# Fitting a nanobody to ribosomal protein uS9

The target was small ribosomal subunit protein uS9 from the Patescibacteria group: MSATATTKKYIEAVGRRKTAIARVRITEGGNGFVVNERALAEYFPTESLQNTALEALTVTNQKGTFGVSAKVVGGGVSAQAEAIRHALARSLVKYDEELRKELKPVGFMKRDPRSVERKKFGLKKARRASQWSKR

The starting binder was a nanobody (VHH): EVQLVESGGRLVRTGGSLRLSCAASGFTFRISVMGWFRQAPGKEREVVAAIWQMSGHTWHADFVKGRFTISRDNAKNTVYLQMNSLKPEDTAVYYCAAPVITSGGDGTQYWGQGTQVTVSS

Predicted complex (target, then binder):
Amino acid sequence: MSATATTKKYIEAVGRRKTAIARVRITEGGNGFVVNERALAEYFPTESLQNTALEALTVTNQKGTFGVSAKVVGGGVSAQAEAIRHALARSLVKYDEELRKELKPVGFMKRDPRSVERKKFGLKKARRASQWSKR
Amino acid sequence: EVQLVESGGRLVRTGGSLRLSCAASGFTFRISVMGWFRQAPGKEREVVAAIWQMSGHTWHADFVKGRFTISRDNAKNTVYLQMNSLKPEDTAVYYCAAPVITSGGDGTQYWGQGTQVTVSS
């Protein structure tokens, strides 16, 4: 008998996107999604960012199954949400390897699956961004 | 007031070693994770290594794995980056960062001022 017999066990993994890195812990049967000690909706102000952070649970039909906590450093909010998605995907595979079948095709097991190829799709975004900061 | 101060960056030759420090001070809050980041001339800033303070869990980017090691000194509230087998491609300004944990956060991070590492042939 040990004190840990009644303590919920967690599974953790690390994920990253560009300059952001996150560690995620999932607990089966737990509640909530906490990022840096705040609720998901408090931490990420838009539904788009919230949905990005949740995406690994959505594509595996695991919403509501786990309590999630994340600790993230670096980047801007968009990179942070993607780092959490990556970490969450990796933690889900540790929980159940069969979930890899759902996560790998959508690219959530990769750190940066599109860094080179995605930059070839258009010039508008890069040029607009640099023009925006100065006049 | 909260400060992150990097130190230890200097000029070294290829194959050399260097140890960077990131000292955190002025805290009225706890730091749960710290990371090392770098930005080379003309490049985007990228994550190099991270350490989660409570557990001691570490992570290193593939491009530095086996060469760089992040560590901490609990007594000094300081995080280190030991850099071995340095290459010219490691030339960059190195920054440390930690997240805002106080109320009203919006993903904002505390960043140091950076320390220059230059690796010559």
């Amino acid at each position: 008998m040990s004190a840990t017999a009644t303590t919920k066990k967690y599974i953790e993994a690390v994920g990253r996107r560009k300059t952001a890195i996150a560690r995620v812990r999932i607990t089966e049967g737990g509640n909530g999604f906490v990022v840096n000690e705040r609720a998901l909706a408090e931490y990420f102000p838009t539904e788009s960012l919230q949905n990005t952070a949740l995406e690994a649970l959505t594509v595996t039909n695991q919403k509501g199954t786990f309590g999630v906590s994340a600790k993230v450093v670096g980047g801007g909010v968009s990179a942070q949400a993607e780092a959490i998605r990556h970490a969450l995907a990796r933690s889900l595979v540790k929980y159940d390897e069969e979930l890899r079948k759902e996560l790998k095709p959508v690219g959530f097991m990769k750190r940066d699956p599109r860094s080179v190829e995605r930059k070839k799709f258009g010039l508008k975004k890069a040029r607009r961004a640099s023009q925006w900061s100065k006049r | 007031e909260v400060q992150l101060v990097e130190s230890g960056g200097r000029l070294v030759r290829t194959g050399g070693s260097l140890r960077l420090s990131c000292a955190a001070s002025g805290f009225t809050f706890r730091i749960s994770v710290m990371g090392w980041f770098r930005q080379a001339p003309g490049k985007e800033r990228e994550v190099v290594a991270a350490i989660w303070q409570m557990s001691g869990h570490t992570w290193h980017a593939d491009f530095v794995k086996g060469r760089f090691t992040i560590s901490r000194d609990n007594a000094k509230n300081t995080v280190y980056l030991q850099m071995n087998s340095l290459k010219p491609e490691d030339t960059a300004v190195y920054y440390c960062a930690a997240p805002v944990i106080t109320s009203g956060g919006d993903g904002t991070q505390y960043w140091g001022q950076g320390t220059q590492v230059t690796v010559s042939s």

The site centred on the target's β-strands, where nonpolar V14, I21 and V73 lay among basic R16, R23 and K71, with loops bearing E37, R38 and G74 nearby. The nanobody met this surface with all three CDRs and part of its framework. Residues are numbered sequentially along each chain, not by an antibody scheme. All structures were modelled, and every binding outcome is a prediction drawn from them, not a measurement.

## 1. W52→F + P99→F

W52→F + P99→F scored far below the starting design. In CDR2, W52 had lain against target V14, I21, A22, R23 and K71 and hydrogen-bonded to the K71 backbone, while P99 in CDR3 had touched target N36 and V73. Phenylalanine cannot donate that bond and is much bulkier than proline. Either edit could have mattered, but the variant could not be placed reliably.

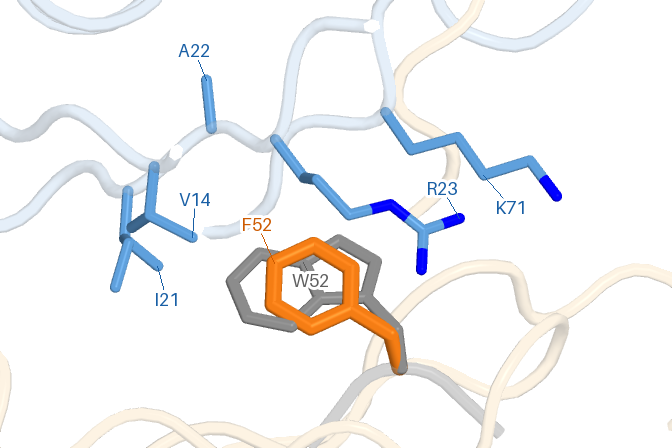
W52→F is overlaid on the earlier pose near target V14, I21, R23 and K71, with the old side chain gray, the new one orange and target residues blue. Each close-up shows one of several predicted models, with close polar atoms joined by dashes; the text counts only contacts that most of the models share.

## 2. S32→L + W52→F

S32→L + W52→F was predicted to impair binding relative to the start. S32 in CDR1 and W52 had both contacted target K71, but the nanobody now sat differently, with L32 against target Q62, F66, Y95 and D96, and F52 against target E28. Losing the indole may have loosened the original pose, though neither edit was tested alone.

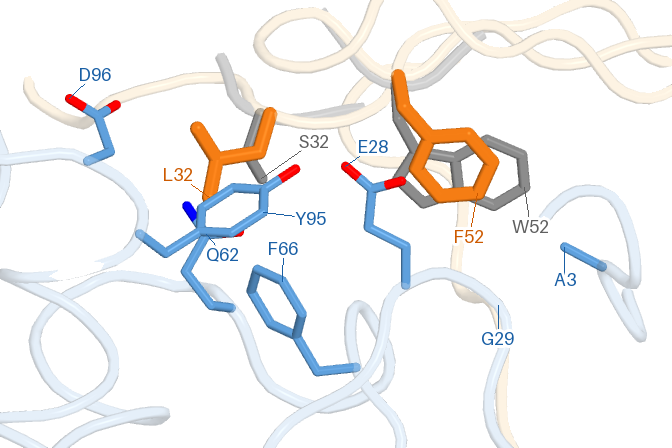
S32→L + W52→F is shown near target E28, Q62, F66 and Y95, with the old binder laid onto the new pose.

## 3. S32→L + D106→T

S32→L + D106→T scored above the start and became the current lead. L32 packed against target N36 and E37 instead of K71, plausibly because leucine reaches farther than serine. In CDR3, D106 had only grazed target Y43 and V77, whereas uncharged T106 settled against Y43. Binder V100 gained a backbone hydrogen bond to target R38, and binder Q109 traded its contact with target V73 for hydrogen bonds to Q80 and the G75 backbone. Both edits were carried forward, their separate contributions unknown.

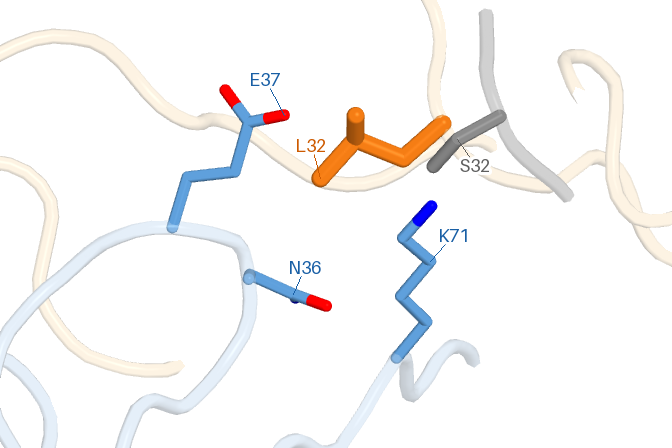
S32→L is shown beside target N36, E37 and K71.

## 4. Q53→E + H57→F

The CDR2 pair Q53→E + H57→F was computed to be strongly unfavorable against the current lead. Q53 had made no consistent contact, while H57 had hydrogen-bonded to target R23. The edits added a negative charge and removed that bonding group, but no dependable pose emerged, so the contacts did not explain the drop.

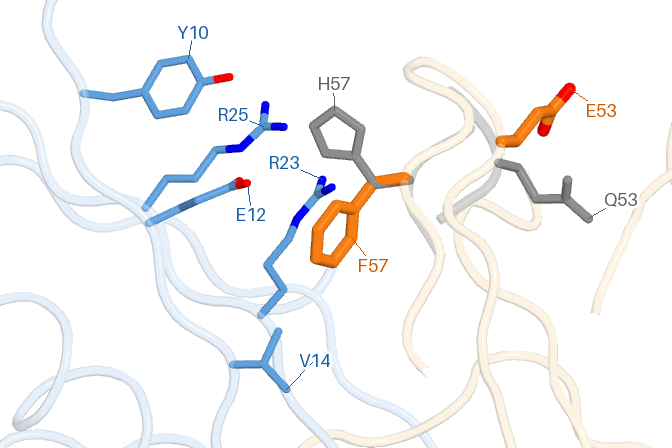
Q53→E + H57→F is overlaid on the earlier pose near target E12, V14, R23 and R25.

## 5. L32→R + W52→Q

With L32→R + W52→Q, the design scored far below the current lead. L32 had rested on target N36 and E37, and W52 on target I21, R23 and K71; their replacements could not be located with confidence. Glutamine can donate a hydrogen bond but lacks the indole's broad face, and arginine may have brought positive charge too near target K71.

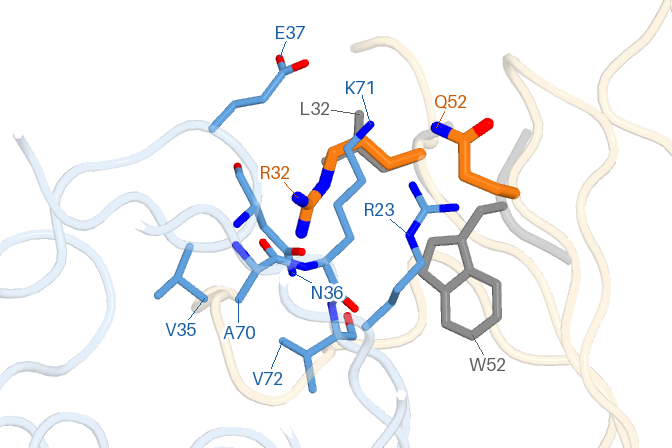
L32→R + W52→Q is overlaid on the earlier pose near target R23, N36, E37 and K71.

## 6. R30→E + L32→V

In CDR1, R30→E + L32→V was predicted to impair binding compared with the current lead. R30 had formed a salt bridge with target E37, whereas E30 found no lasting partner. V32 still touched target N36 and E37 and added K71, but binder V100 lost its backbone bond to target R38. Since the packing at position 32 survived, the charge reversal seemed the likelier cause.

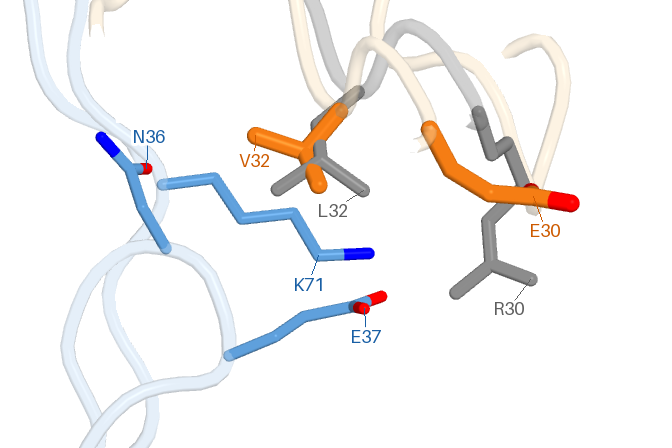
R30→E + L32→V is shown beside target N36, E37 and K71.

## 7. H57→Q + P99→N

H57→Q + P99→N scored far below the current lead. H57 had bonded to target R23 and P99 had sat against target N36 and V73, but the variant's placement was uncertain. Asparagine is polar and frees a backbone that proline restrains, so it may have unsettled CDR3, although a contribution from Q57 could not be excluded.

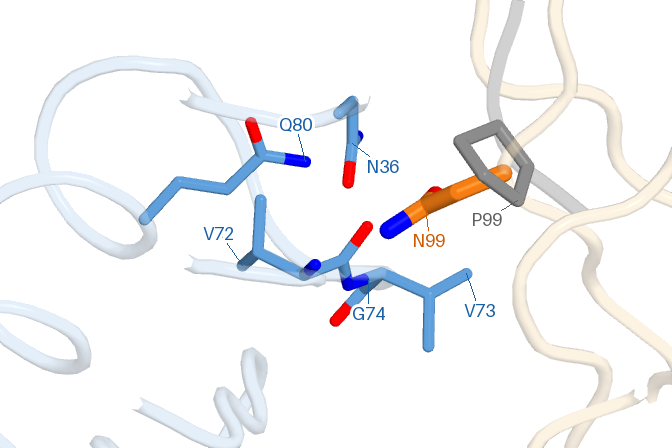
P99→N is overlaid on the earlier pose near target N36, V73 and G74.

## 8. G104→Y + G105→W

G104→Y + G105→W, both in CDR3, was computed to be highly unfavorable relative to the current lead. G104 had had no regular partner, and the G105 backbone had hydrogen-bonded to target R38. The nanobody adopted another pose, with Y104 brushing target G32 and F33, and W105 lying against those residues plus L40, L54 and K63. The original loop shape may have needed glycine's flexibility or small size.

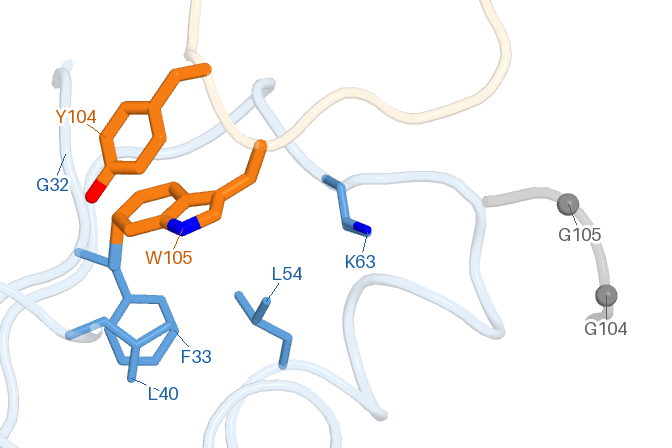
G104→Y + G105→W is shown near target F33, L40, L54 and K63, with the old binder laid onto the new pose.

## 9. R30→K + T108→A

R30→K + T108→A scored about level with the current lead and was not kept. K30 preserved the salt bridge to target E37, suggesting that either basic residue could serve. In CDR3, A108 gave up threonine's faint contact with target Y43. Binder L32 also reached target K71, and binder T106 bonded to the target Y43 backbone, without a clear net benefit.

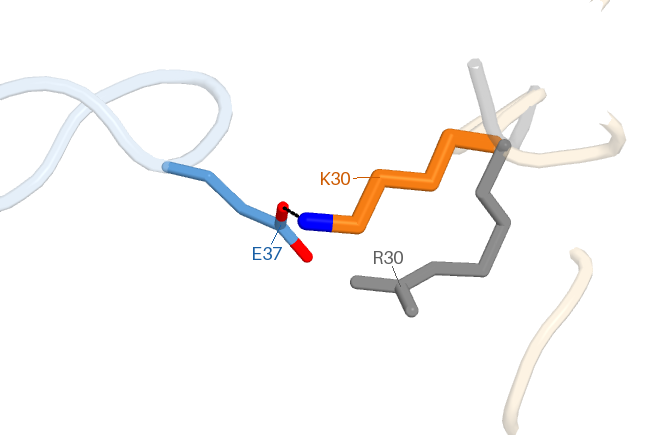
R30→K is shown beside target E37.

## 10. H57→F + G107→P

H57→F + G107→P was predicted to improve binding, and both edits entered the current lead. F57 exchanged histidine's hydrogen bond to target R23 for packing against V14 and R23, a reasonable setting for an aromatic ring. In CDR3, G107 had skimmed target R38, Y43, V77 and Q80, whereas P107 rested on Y43 and may have stiffened the loop. Binder L32 gained target K71, while binder V100 lost its bond to target R38. F57 had also appeared in the much poorer design 4, so its company evidently mattered.

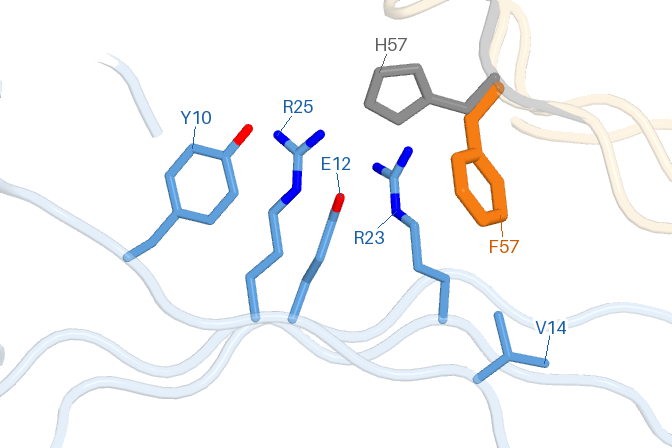
H57→F is shown among target Y10, E12, V14, R23 and R25.

## 11. A50→V + F57→Y

A50→V + F57→Y, both in CDR2, scored far below the current lead. V50 kept alanine's contact with target I21 and added V73, while Y57 kept target V14 and R23 and added E12. Binder Q109 also gained target V73, but binder L32, V47 and W111 lost target K71, I21 and G74, respectively. The extra bulk may have propped the surfaces apart, though which edit was responsible remained unclear.

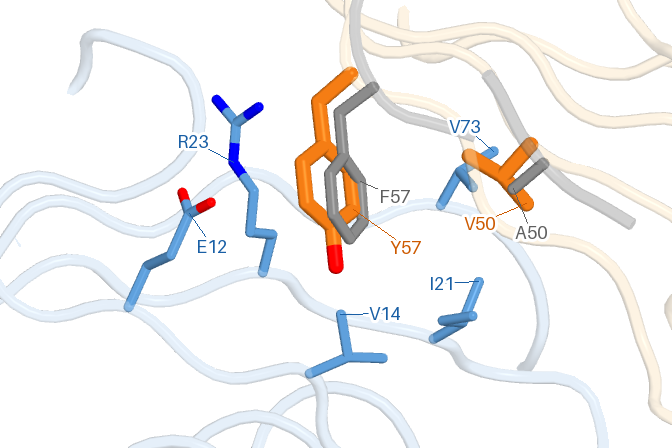
A50→V + F57→Y is shown among target E12, V14, I21, R23 and V73.

## 12. V33→K + P99→M

V33→K + P99→M was predicted to impair binding severely against the current lead. V33 in CDR1 and P99 had both pressed on target V73, and the variant gave no trustworthy pose. That nonpolar spot probably had little room for longer side chains, particularly one carrying a charge.

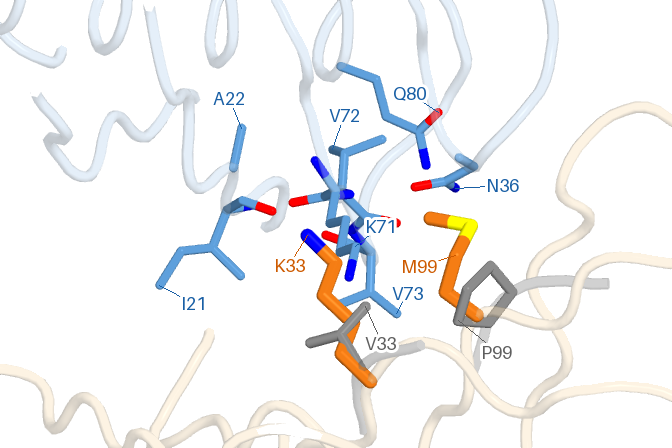
V33→K + P99→M is overlaid on the earlier pose near target N36, K71, V72 and V73.

## 13. P99→F + Q109→E

Compared with the current lead, P99→F + Q109→E was computed to be very unfavorable. P99 had touched target V73, and Q109 had hydrogen-bonded to target Q80 and the backbone of G74 and G75. No reliable arrangement was found. Phenylalanine may have crowded target V73, and glutamate lacks the amide with which glutamine donates hydrogen bonds.

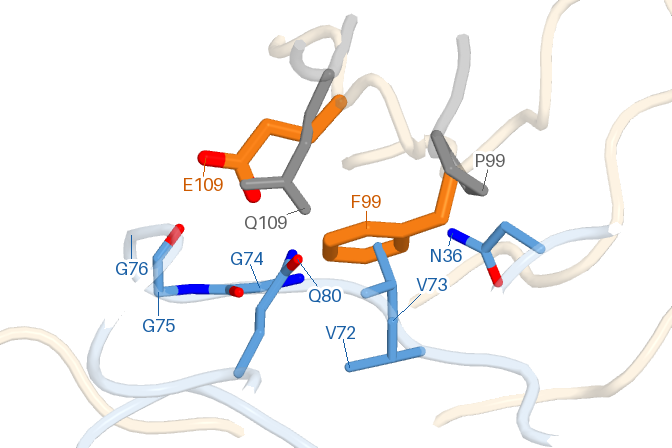
P99→F + Q109→E is overlaid on the earlier pose near target V73, G74, G75 and Q80.

## 14. Q53→E + T102→D

Q53→E + T102→D scored above the current lead and replaced it. Where Q53 had lacked a stable partner, E53 formed salt bridges with target R23 and K71 and packed along K71. In CDR3, D102 lost threonine's hydrogen bond to target R38 and found no steady substitute. Binder S55 lost its bond to target R23, and binder W111 its contact with target G74. Charge pairing was the most plausible gain, but E53 was not tested alone and had fared very differently in design 4, which lacked P107 and D102.

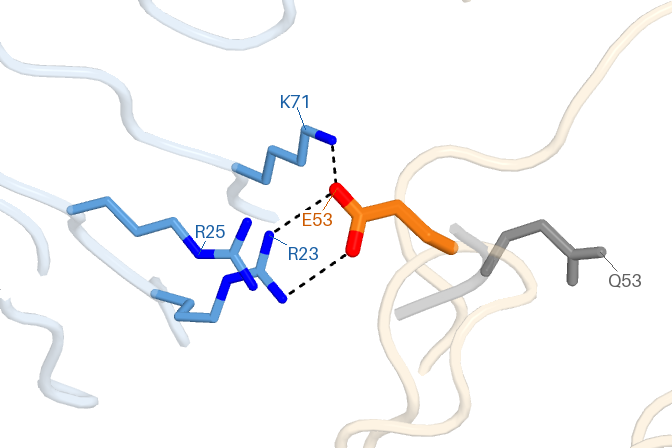
Q53→E is shown beside target R23, R25 and K71.

## 15. W52→Q + W59→I

W52→Q + W59→I was predicted to impair binding greatly relative to the current lead. W52 had covered target I21, R23 and K71 and bonded to the K71 backbone, while W59, also in CDR2, had covered target V14, R16 and I21. The variant could not be positioned convincingly, perhaps because smaller side chains left too much of the strand surface uncovered.

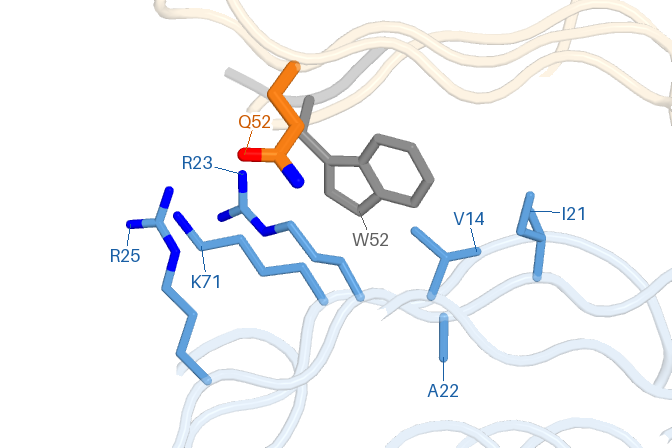
W52→Q is overlaid on the earlier pose near target V14, I21, R23 and K71.

## What the target wants from a binder

Design 14 was the best overall, scoring far above the start with a confidently predicted interface. It carried S32→L + Q53→E + H57→F + T102→D + D106→T + G107→P.

Its sequence was: EVQLVESGGRLVRTGGSLRLSCAASGFTFRILVMGWFRQAPGKEREVVAAIWEMSGFTWHADFVKGRFTISRDNAKNTVYLQMNSLKPEDTAVYYCAAPVIDSGGTPTQYWGQGTQVTVSS

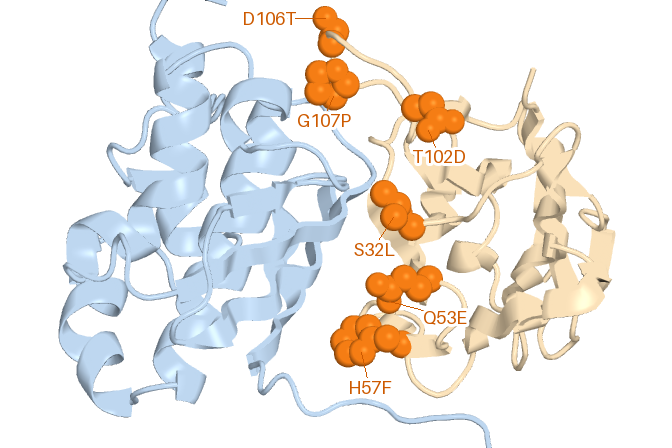
The final complex is shown with the target pale blue, the binder pale orange and side chains that differ from the start as orange spheres.

The predictions favored aromatic cover for the target's strands around V14, I21 and R23, supplied by binder W52, F57 and W59, with W52 also bonding to the target K71 backbone. Beside these, they favored compact nonpolar residues: binder A50 against target I21, and binder V33 and P99 against target V73.

Around that core, the preferred design matched charges, with a basic residue at binder position 30 facing target E37 and an acidic one at 53 facing target R23 and K71. Binder L32 and P107 added nonpolar packing near target N36 and Y43, respectively. The binder's G105 backbone bonded to target R38, and its Q109 amide to the target G74–G75 backbone.

The predictions disfavored designs that replaced binder W52 or P99, reversed the charge at 30, put large aromatics at 104 and 105, or enlarged A50 and F57 together. Because every edit came paired with another, these preferences are firmer for the combinations than for any single residue.